An isoleucine in one loop of the target, a Knr4/Smi1-like domain-containing protein from Bacillales, sits beneath two helices of the 79-residue starting minibinder. Aspartates follow it along the loop, and a target helix carrying tyrosines lies nearby. All structures and binding changes described here are computed, with none measured at the bench.

Target: MSNPFEALISKIRGSKTSVDGNVHIKNEKYQFTFYFSNESITDTKEKLKSFELPEDYVSFLSHYESATVFKSAKHNSGGYDVLSTELVIGYWKGYSIDHPYYPIVWSDISNSCICVDQDRIHSGKGYLTWVGSILPDDTIDIDLTFTELLEQLIEHDGIEFWDQPIGEEE

Starting binder: SGLDKYFKEYIKLLGLEEIDFSGLDPDKVMKDLNKNEPKLLERLKEMLPEIKDPDEIKKYAEKVKKRIYNYVKIQKKKQ

Predicted complex (target, then binder):
Amino acid sequence: MSNPFEALISKIRGSKTSVDGNVHIKNEKYQFTFYFSNESITDTKEKLKSFELPEDYVSFLSHYESATVFKSAKHNSGGYDVLSTELVIGYWKGYSIDHPYYPIVWSDISNSCICVDQDRIHSGKGYLTWVGSILPDDTIDIDLTFTELLEQLIEHDGIEFWDQPIGEEE
Amino acid sequence: SGLDKYFKEYIKLLGLEEIDFSGLDPDKVMKDLNKNEPKLLERLKEMLPEIKDPDEIKKYAEKVKKRIYNYVKIQKKKQ
């Protein structure tokens, strides 16, 4: 019925266009795209049946197959990818991401994953963990839900507001 | 190149800066990583002194090599 992420998307500053349900927003610094899902949520859940899915992430997947956020306006580079189902599985396998984690957002800023920690879905404190792509124990608990992560990225203008294990000062 | 500064800092931390990543050839990179494995293991022992078991350090190194391989593979696809 109503899309709870429309309110979040409305906070993104820029010129908005919509084609076939895909929402593209561009301002002088960044561009954002939310790709419409043509797949039923039942089929999406079947593809991800190996994972426990948080309710807010399921709500996102019921409307969008993927998104790109905070890509540079000029080159569409950097920023973050909210991963499609195929890429969730592909990055999970390719980076050998261990239980309890599976990736749902890729950071092109630090070439790293933001993962659902399946052990924390019901903790009441948020369930996301940043997982570095090179060192196996390189993790930072973000303690946000997926919805809260997107809200905080918008609030912080796309900056990686969590500490990095090998951080670059920007 | 297709290599970011964050990746370059990990390579420097791991003592692997002599490996040529610029061609984005994952198989060549893996061969070079395997050639440099003794240096990688020595560096990891220094970074992770709490890990006493040599088998655990070796497992860590294997995961690092696989992750570097996959990073290079992904960067090649982005070109």

That isoleucine is Ile134, and it meets the binder's first and third helices. Below, residues numbered up to 79 belong to the binder and all higher numbers to the target. The starting design is the first lead.

The first mutant carries Tyr10→Leu in helix 1, and predicted binding is essentially unaffected. Leucine keeps the tyrosine's packing on Ile134 and Leu135 but gives up Ile166 and a hydrogen bond to Asp138. Tyr6 now bonds to Asp138, which may compensate. The lead stays as it is.

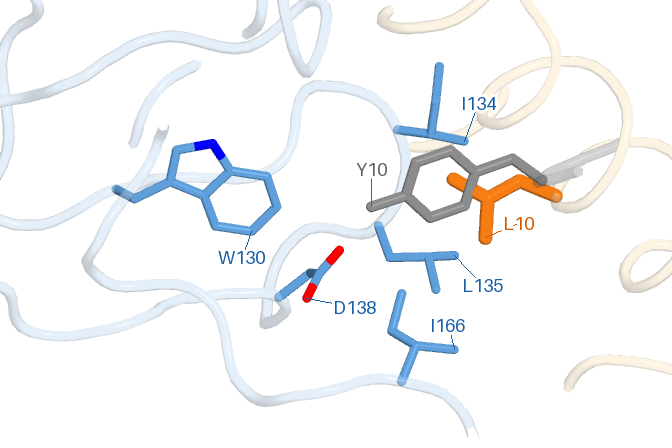
Tyr10→Leu near Ile134, Leu135 and Asp138, with the old side chain gray, the new one orange and target residues blue. Throughout, dashed lines are the polar contacts of just the one model drawn; only those that persist from model to model count as bonds in the text.

The mutant Tyr10→Arg is classed as affinity-enhancing in the prediction. Arginine still lies against Ile134 and Leu135, and it turns the hydrogen bond to Asp138 into a salt bridge. A long nonpolar stem with a positive tip seems well matched to a greasy patch with an acidic edge. This becomes the current lead.

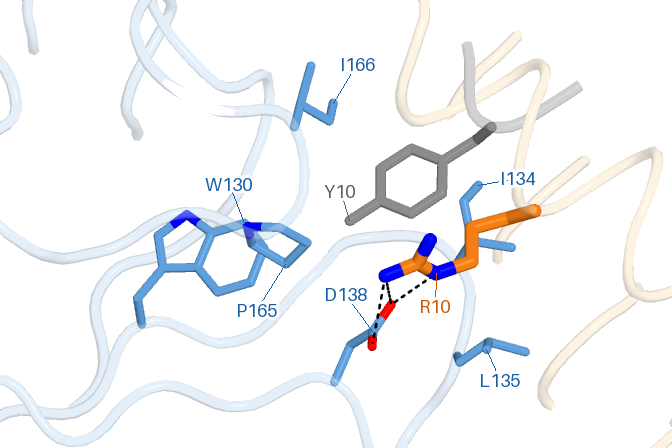
Tyr10→Arg with the target's Ile134, Leu135 and Asp138.

When Asp4→Phe, Arg10→Tyr and Ile74→Thr go in together, predicted affinity falls. Phe4, in the binder's opening loop, finds no stable partner, and Tyr10 reduces the salt bridge to a hydrogen bond. In helix 3, Thr74 trades packing on Tyr95 and Trp106 for a hydrogen bond to Tyr95. The reversal at position 10 probably contributes, but the swaps are not separated, and none is kept.

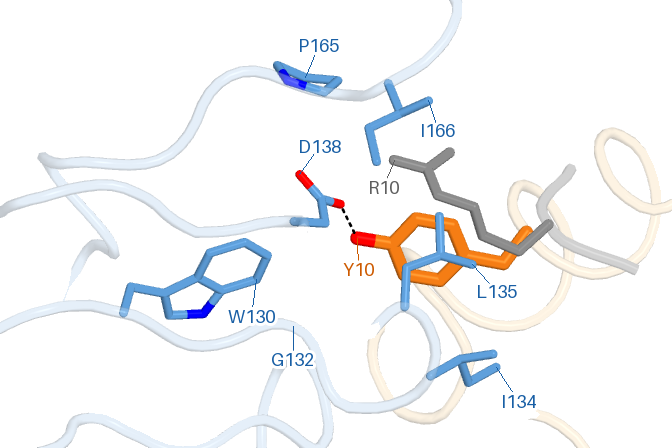
Arg10→Tyr among the target's Ile134, Leu135, Asp138 and Ile166.

Relative to the current lead, Arg10→Glu makes the modelled interaction much weaker. Glutamate keeps Ile134, loses Leu135 and places a negative charge close to Asp138. With leucine and tyrosine intermediate between this and arginine, charge is the likely deciding factor here. Arg10 stays.

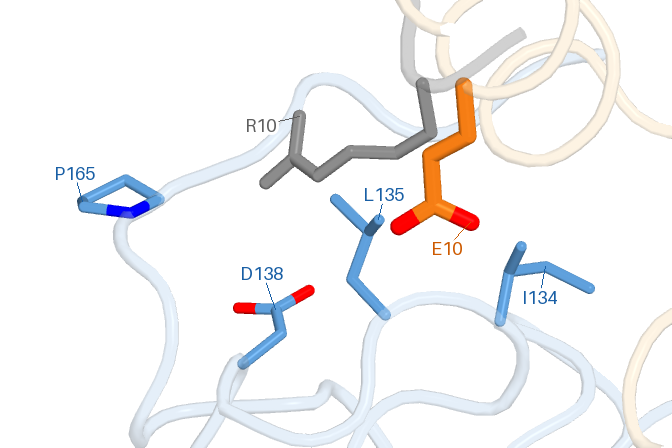
Arg10→Glu beside the target's Ile134, Leu135 and Asp138.

Asp4→Ile, Lys5→Ile and Arg10→Tyr are examined next, and predicted binding is greatly diminished. In the lead, Asp4 only grazes Asn111 and Lys5 has no lasting target contact, whereas Arg10 pairs with Asp138. The mutant cannot be placed reliably on the target, so its contacts offer no explanation. It is set aside.

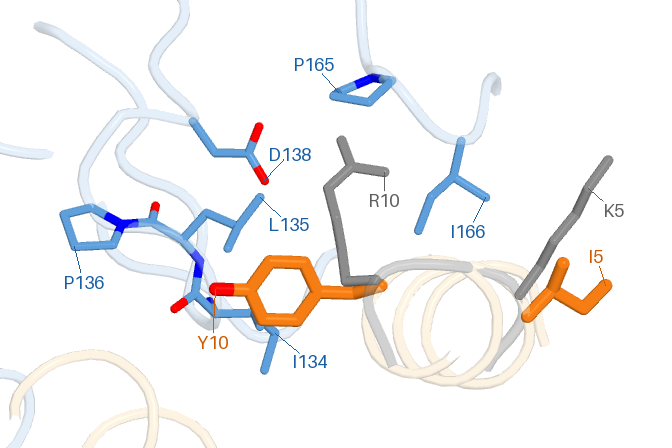
Arg10→Tyr and Lys5→Ile overlaid on the earlier design's pose, with Ile134, Leu135 and Asp138.

The combination of Leu14→Tyr, Lys63→Arg and Lys66→Tyr is predicted to be strongly affinity-reducing. It alters Leu14's packing on Leu135 in helix 1, and in helix 3 both Lys63's salt bridge to Asp98 and Lys66's hydrogen bonds to Ser96 and the Lys93 backbone are at stake. The binding arrangement is again too uncertain to interpret, and the lead is retained.

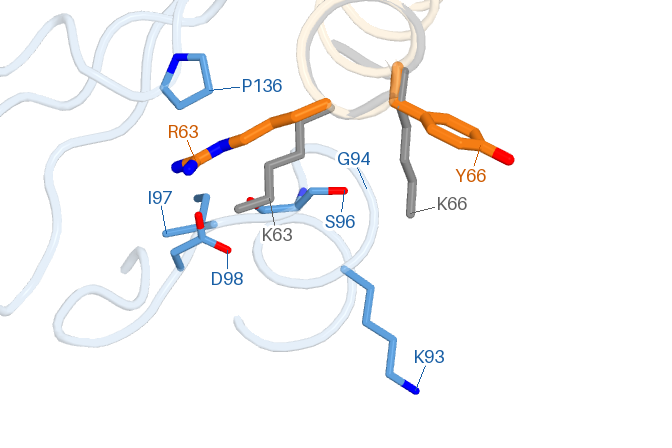
Lys63→Arg and Lys66→Tyr overlaid on the earlier design's pose, with Lys93, Ser96, Asp98 and Pro136.

With Tyr71→Phe in helix 3, computed affinity holds. Either ring rests on Asn111 and Ile134, and the tyrosine hydroxyl makes no hydrogen bond to the target, so removing it apparently changes little. The swap is not carried forward.

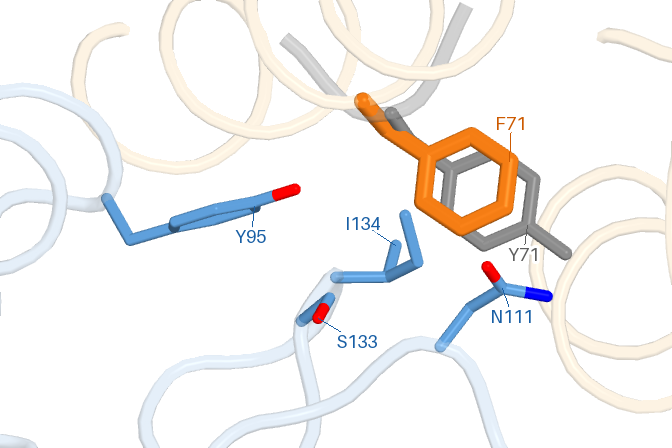
Tyr71→Phe with the target's Tyr95, Asn111 and Ile134.

Against the current lead, Asp4→Ser, Tyr6→Lys and Asn70→Phe together make the predicted interaction stronger. Where aspartate hardly reached Asn111, Ser4 nestles against Ser110 and Asn111, bonding to the latter through both backbone and side chain. Lys6 keeps Trp130, leaves Ile134 and Asp138, and forms a salt bridge with Asp163. Phe70, in helix 3, loses a hydrogen bond to the Gly94 backbone but extends the packing from Gly94 and Tyr95 to Tyr91; glycine's lack of a side chain plausibly lets a ring lie close. Tyr71 also shifts from Ile134 to Tyr95 and gains a hydrogen bond to Asn111. No single swap can be credited, and all three enter the new lead.

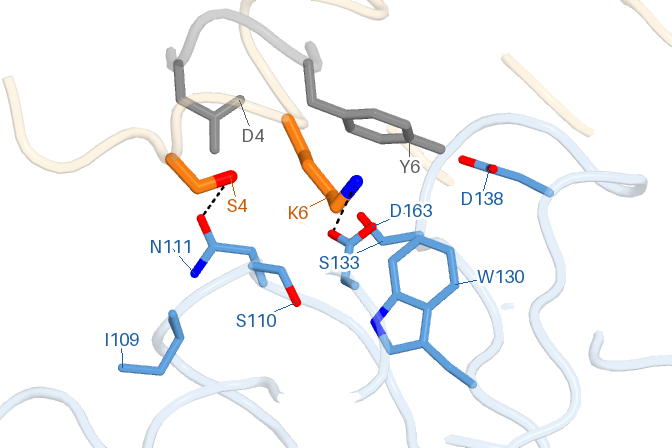
Tyr6→Lys and Asp4→Ser with the target's Ser110, Asn111, Trp130 and Asp163.

Phe70→Trp is examined on this background, and modelled binding is sharply diminished. Tryptophan touches the same Tyr91, Gly94 and Tyr95, while Ile11 in helix 1 loses Ile134. The larger ring may disturb how the binder sits, though the contacts do not account for so large a drop. Phe70 stays.

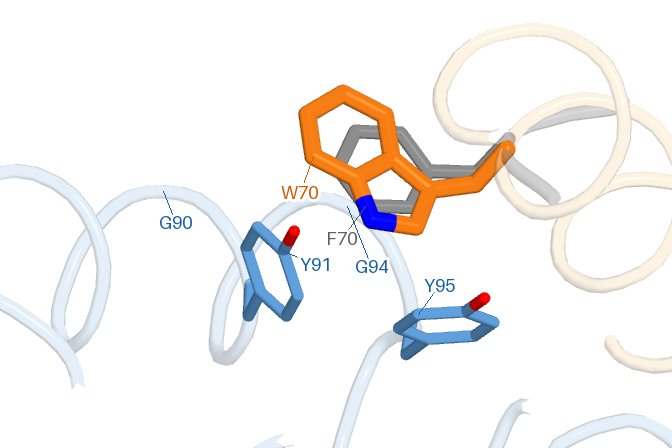
Phe70→Trp against the target's Gly90, Tyr91, Gly94 and Tyr95.

The mutant Leu14→Met is computed to be affinity-reducing. Methionine keeps Leu135 and also reaches Ile134, but Ser4 loses its packing on Asn111, and Arg67 in helix 3 moves a hydrogen bond away from the Gly132 backbone while gaining others. The compact, branched leucine may support the surrounding fit better, and it is retained.

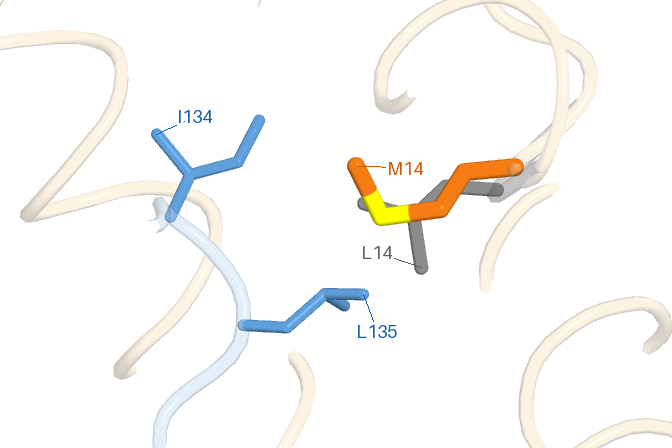
Leu14→Met with the target's Ile134 and Leu135.

When Leu13→Phe is placed in helix 1, predicted affinity stays about level. Leucine only brushes Leu135, and phenylalanine makes no persistent contact, which suggests a position at the margin of the interface. The lead is unchanged.

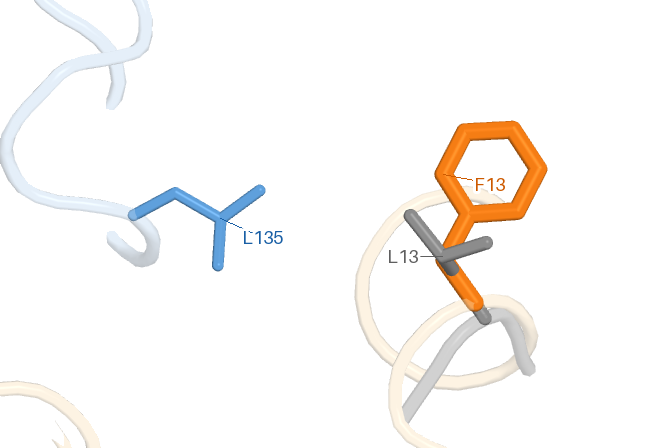
Leu13→Phe near the target's Leu135.

Relative to the lead, Phe7→Met in helix 1 makes the predicted interaction weaker. Both side chains sit on Ile134, but with methionine Ile11 loses Ile134, Ser4 loses its packing on Asn111, and Arg67 releases the Gly132 backbone. A rigid ring may organize this region better than a flexible chain. Phe7 is kept.

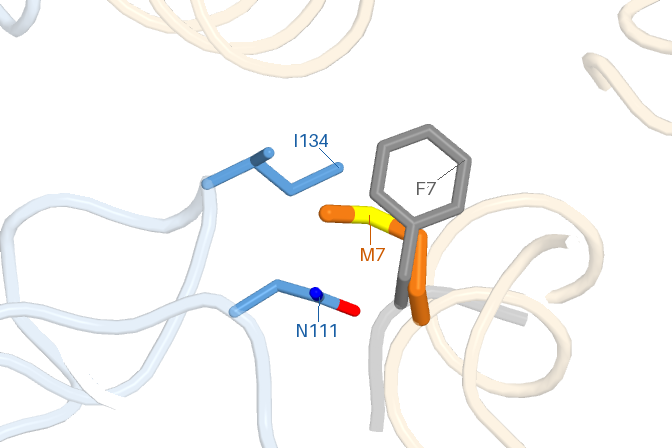
Phe7→Met with the target's Asn111 and Ile134.

Phe7→Trp, Met47→Phe and Tyr60→Lys are examined together, and computed binding is diminished. Trp7 keeps Ile134 and adds Tyr95 and a hydrogen bond to the Asn111 backbone. Phe47, in helix 2, covers Leu135 as methionine did, while Lys60, in helix 3, stays on Pro136 and replaces a hydrogen bond to Asp137 with a salt bridge. The same Ser4 and Arg67 contacts are lost as with Met7, which may outweigh these additions. The responsible swap is unresolved, and none is adopted.

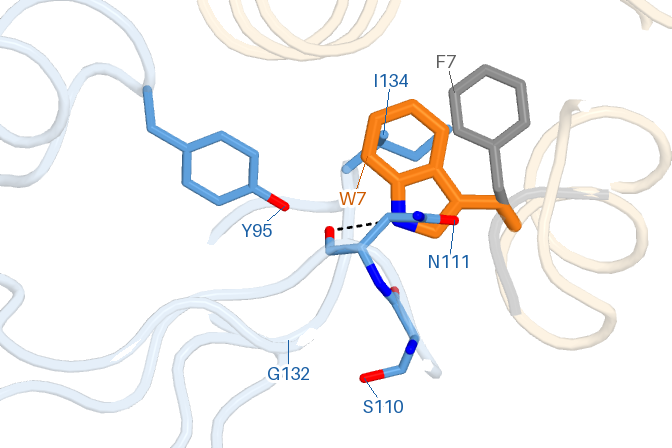
Phe7→Trp with the target's Tyr95, Asn111 and Ile134.

Tyr71→Phe, now made in the lead containing Ser4, Lys6 and Phe70, is predicted to be strongly affinity-enhancing. The ring keeps its packing on Tyr95, Trp106 and Asn111 and loses the hydrogen bond to Asn111. The contacts alone do not explain the gain. One possibility is that, in this more aromatic setting, burying a hydroxyl costs more than its bond returns. A swap that was neutral earlier thus matters once the surroundings change, and this mutant becomes the current lead.

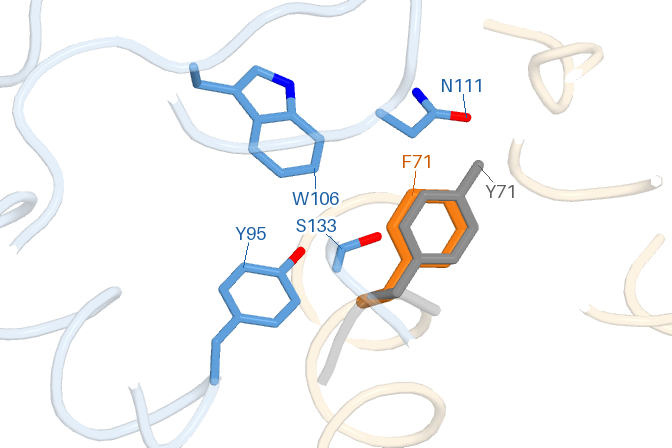
Tyr71→Phe among the target's Tyr95, Trp106 and Asn111.

When Ser4→Asn is introduced, predicted affinity falls steeply. Serine packs on Ser110 and Asn111 and hydrogen-bonds to both, whereas asparagine only skims them and Ile109. Lys6 also loses Ser110. The close approach to the target seems to suit the smaller side chain, so Ser4 stays.

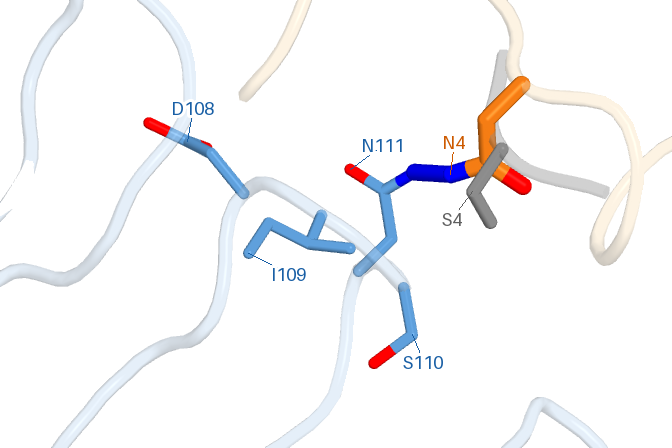
Ser4→Asn with the target's Ile109, Ser110 and Asn111.

Compared with the current lead, Ser4→Asn, Lys6→Gln and Leu48→His make the modelled interaction weaker. This time Asn4 bonds to Asn111 and the Ile109 backbone, though not to Ser110. Gln6 keeps Trp130 but forfeits Ser110 and the Asp163 salt bridge. His48, in a binder loop, gains a hydrogen bond to Asp137, which leucine scarcely reached. The new bonds may explain why the loss is smaller than with Asn4 alone, but the mutant is not kept.

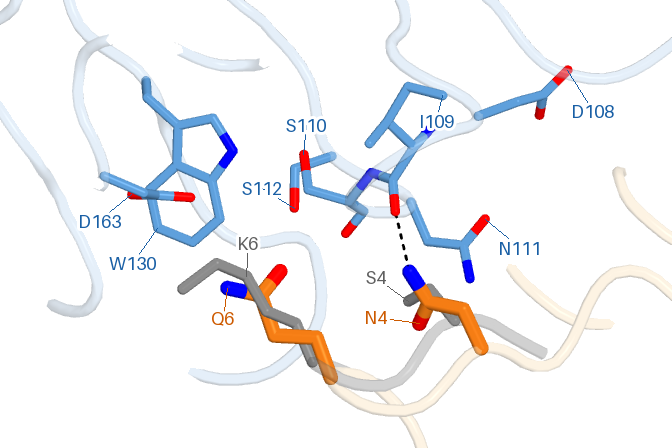
Ser4→Asn and Lys6→Gln with the target's Ile109, Asn111, Trp130 and Asp163.

Here Phe7→Tyr is examined, and predicted binding is largely unaffected. Tyrosine stays on Ile134 and adds packing on Asn111, while Arg67 exchanges its bond to the Gly132 backbone for one to that of Ile134. Set beside the methionine result, this suggests that the six-membered ring is the useful feature. The lead is retained.

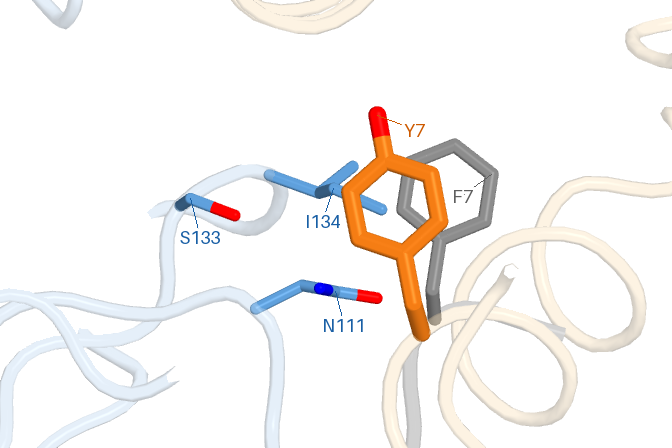
Phe7→Tyr with the target's Asn111, Ser133 and Ile134.

The best design overall carries Asp4→Ser, Tyr6→Lys, Tyr10→Arg, Asn70→Phe and Tyr71→Phe. It has a confidently modelled interface and is predicted to bind far better than the starting design.

Final binder: SGLSKKFKERIKLLGLEEIDFSGLDPDKVMKDLNKNEPKLLERLKEMLPEIKDPDEIKKYAEKVKKRIYFFVKIQKKKQ

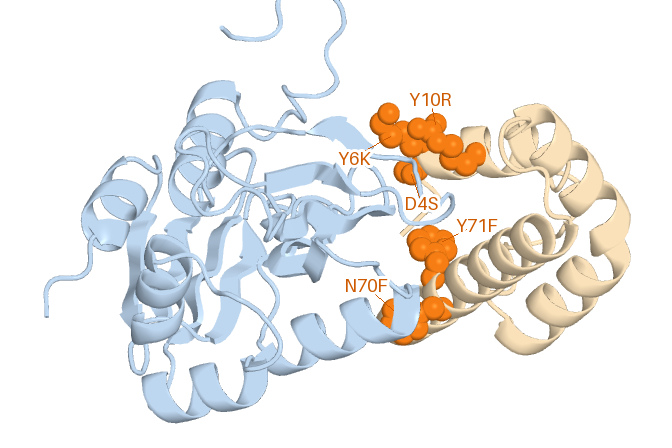
The final complex, with the target pale blue, the binder pale orange and side chains that differ from the start as orange spheres.

For this target, the predictions favor nonpolar cover over Ile134 and Leu135, supplied by Phe7, Ile11, Leu14, Met47 and Ile68, with a phenylalanine or tyrosine ring at position 7. They favor phenylalanine at 70 against Tyr91, Gly94 and Tyr95 and, in that company, phenylalanine at 71 against Tyr95, Trp106 and Asn111. Position 4 does best with a small serine that hydrogen-bonds to Ser110 and Asn111.

Around this core, the favored design sets positive side chains against the target's aspartates. The evidence is clearest for Arg10 with Asp138; Lys6 with Asp163, Lys63 with Asp98 and Lys78 with Asp108 follow the pattern but are not tested singly. Arg67, never swapped, bonds to the target backbone at Tyr95, Ser96, Gly132 and Leu135. The predictions argue against a negative charge at 10, tryptophan at 70, asparagine at 4 and methionine at 7 or 14, and show no benefit from extra bulk at 13.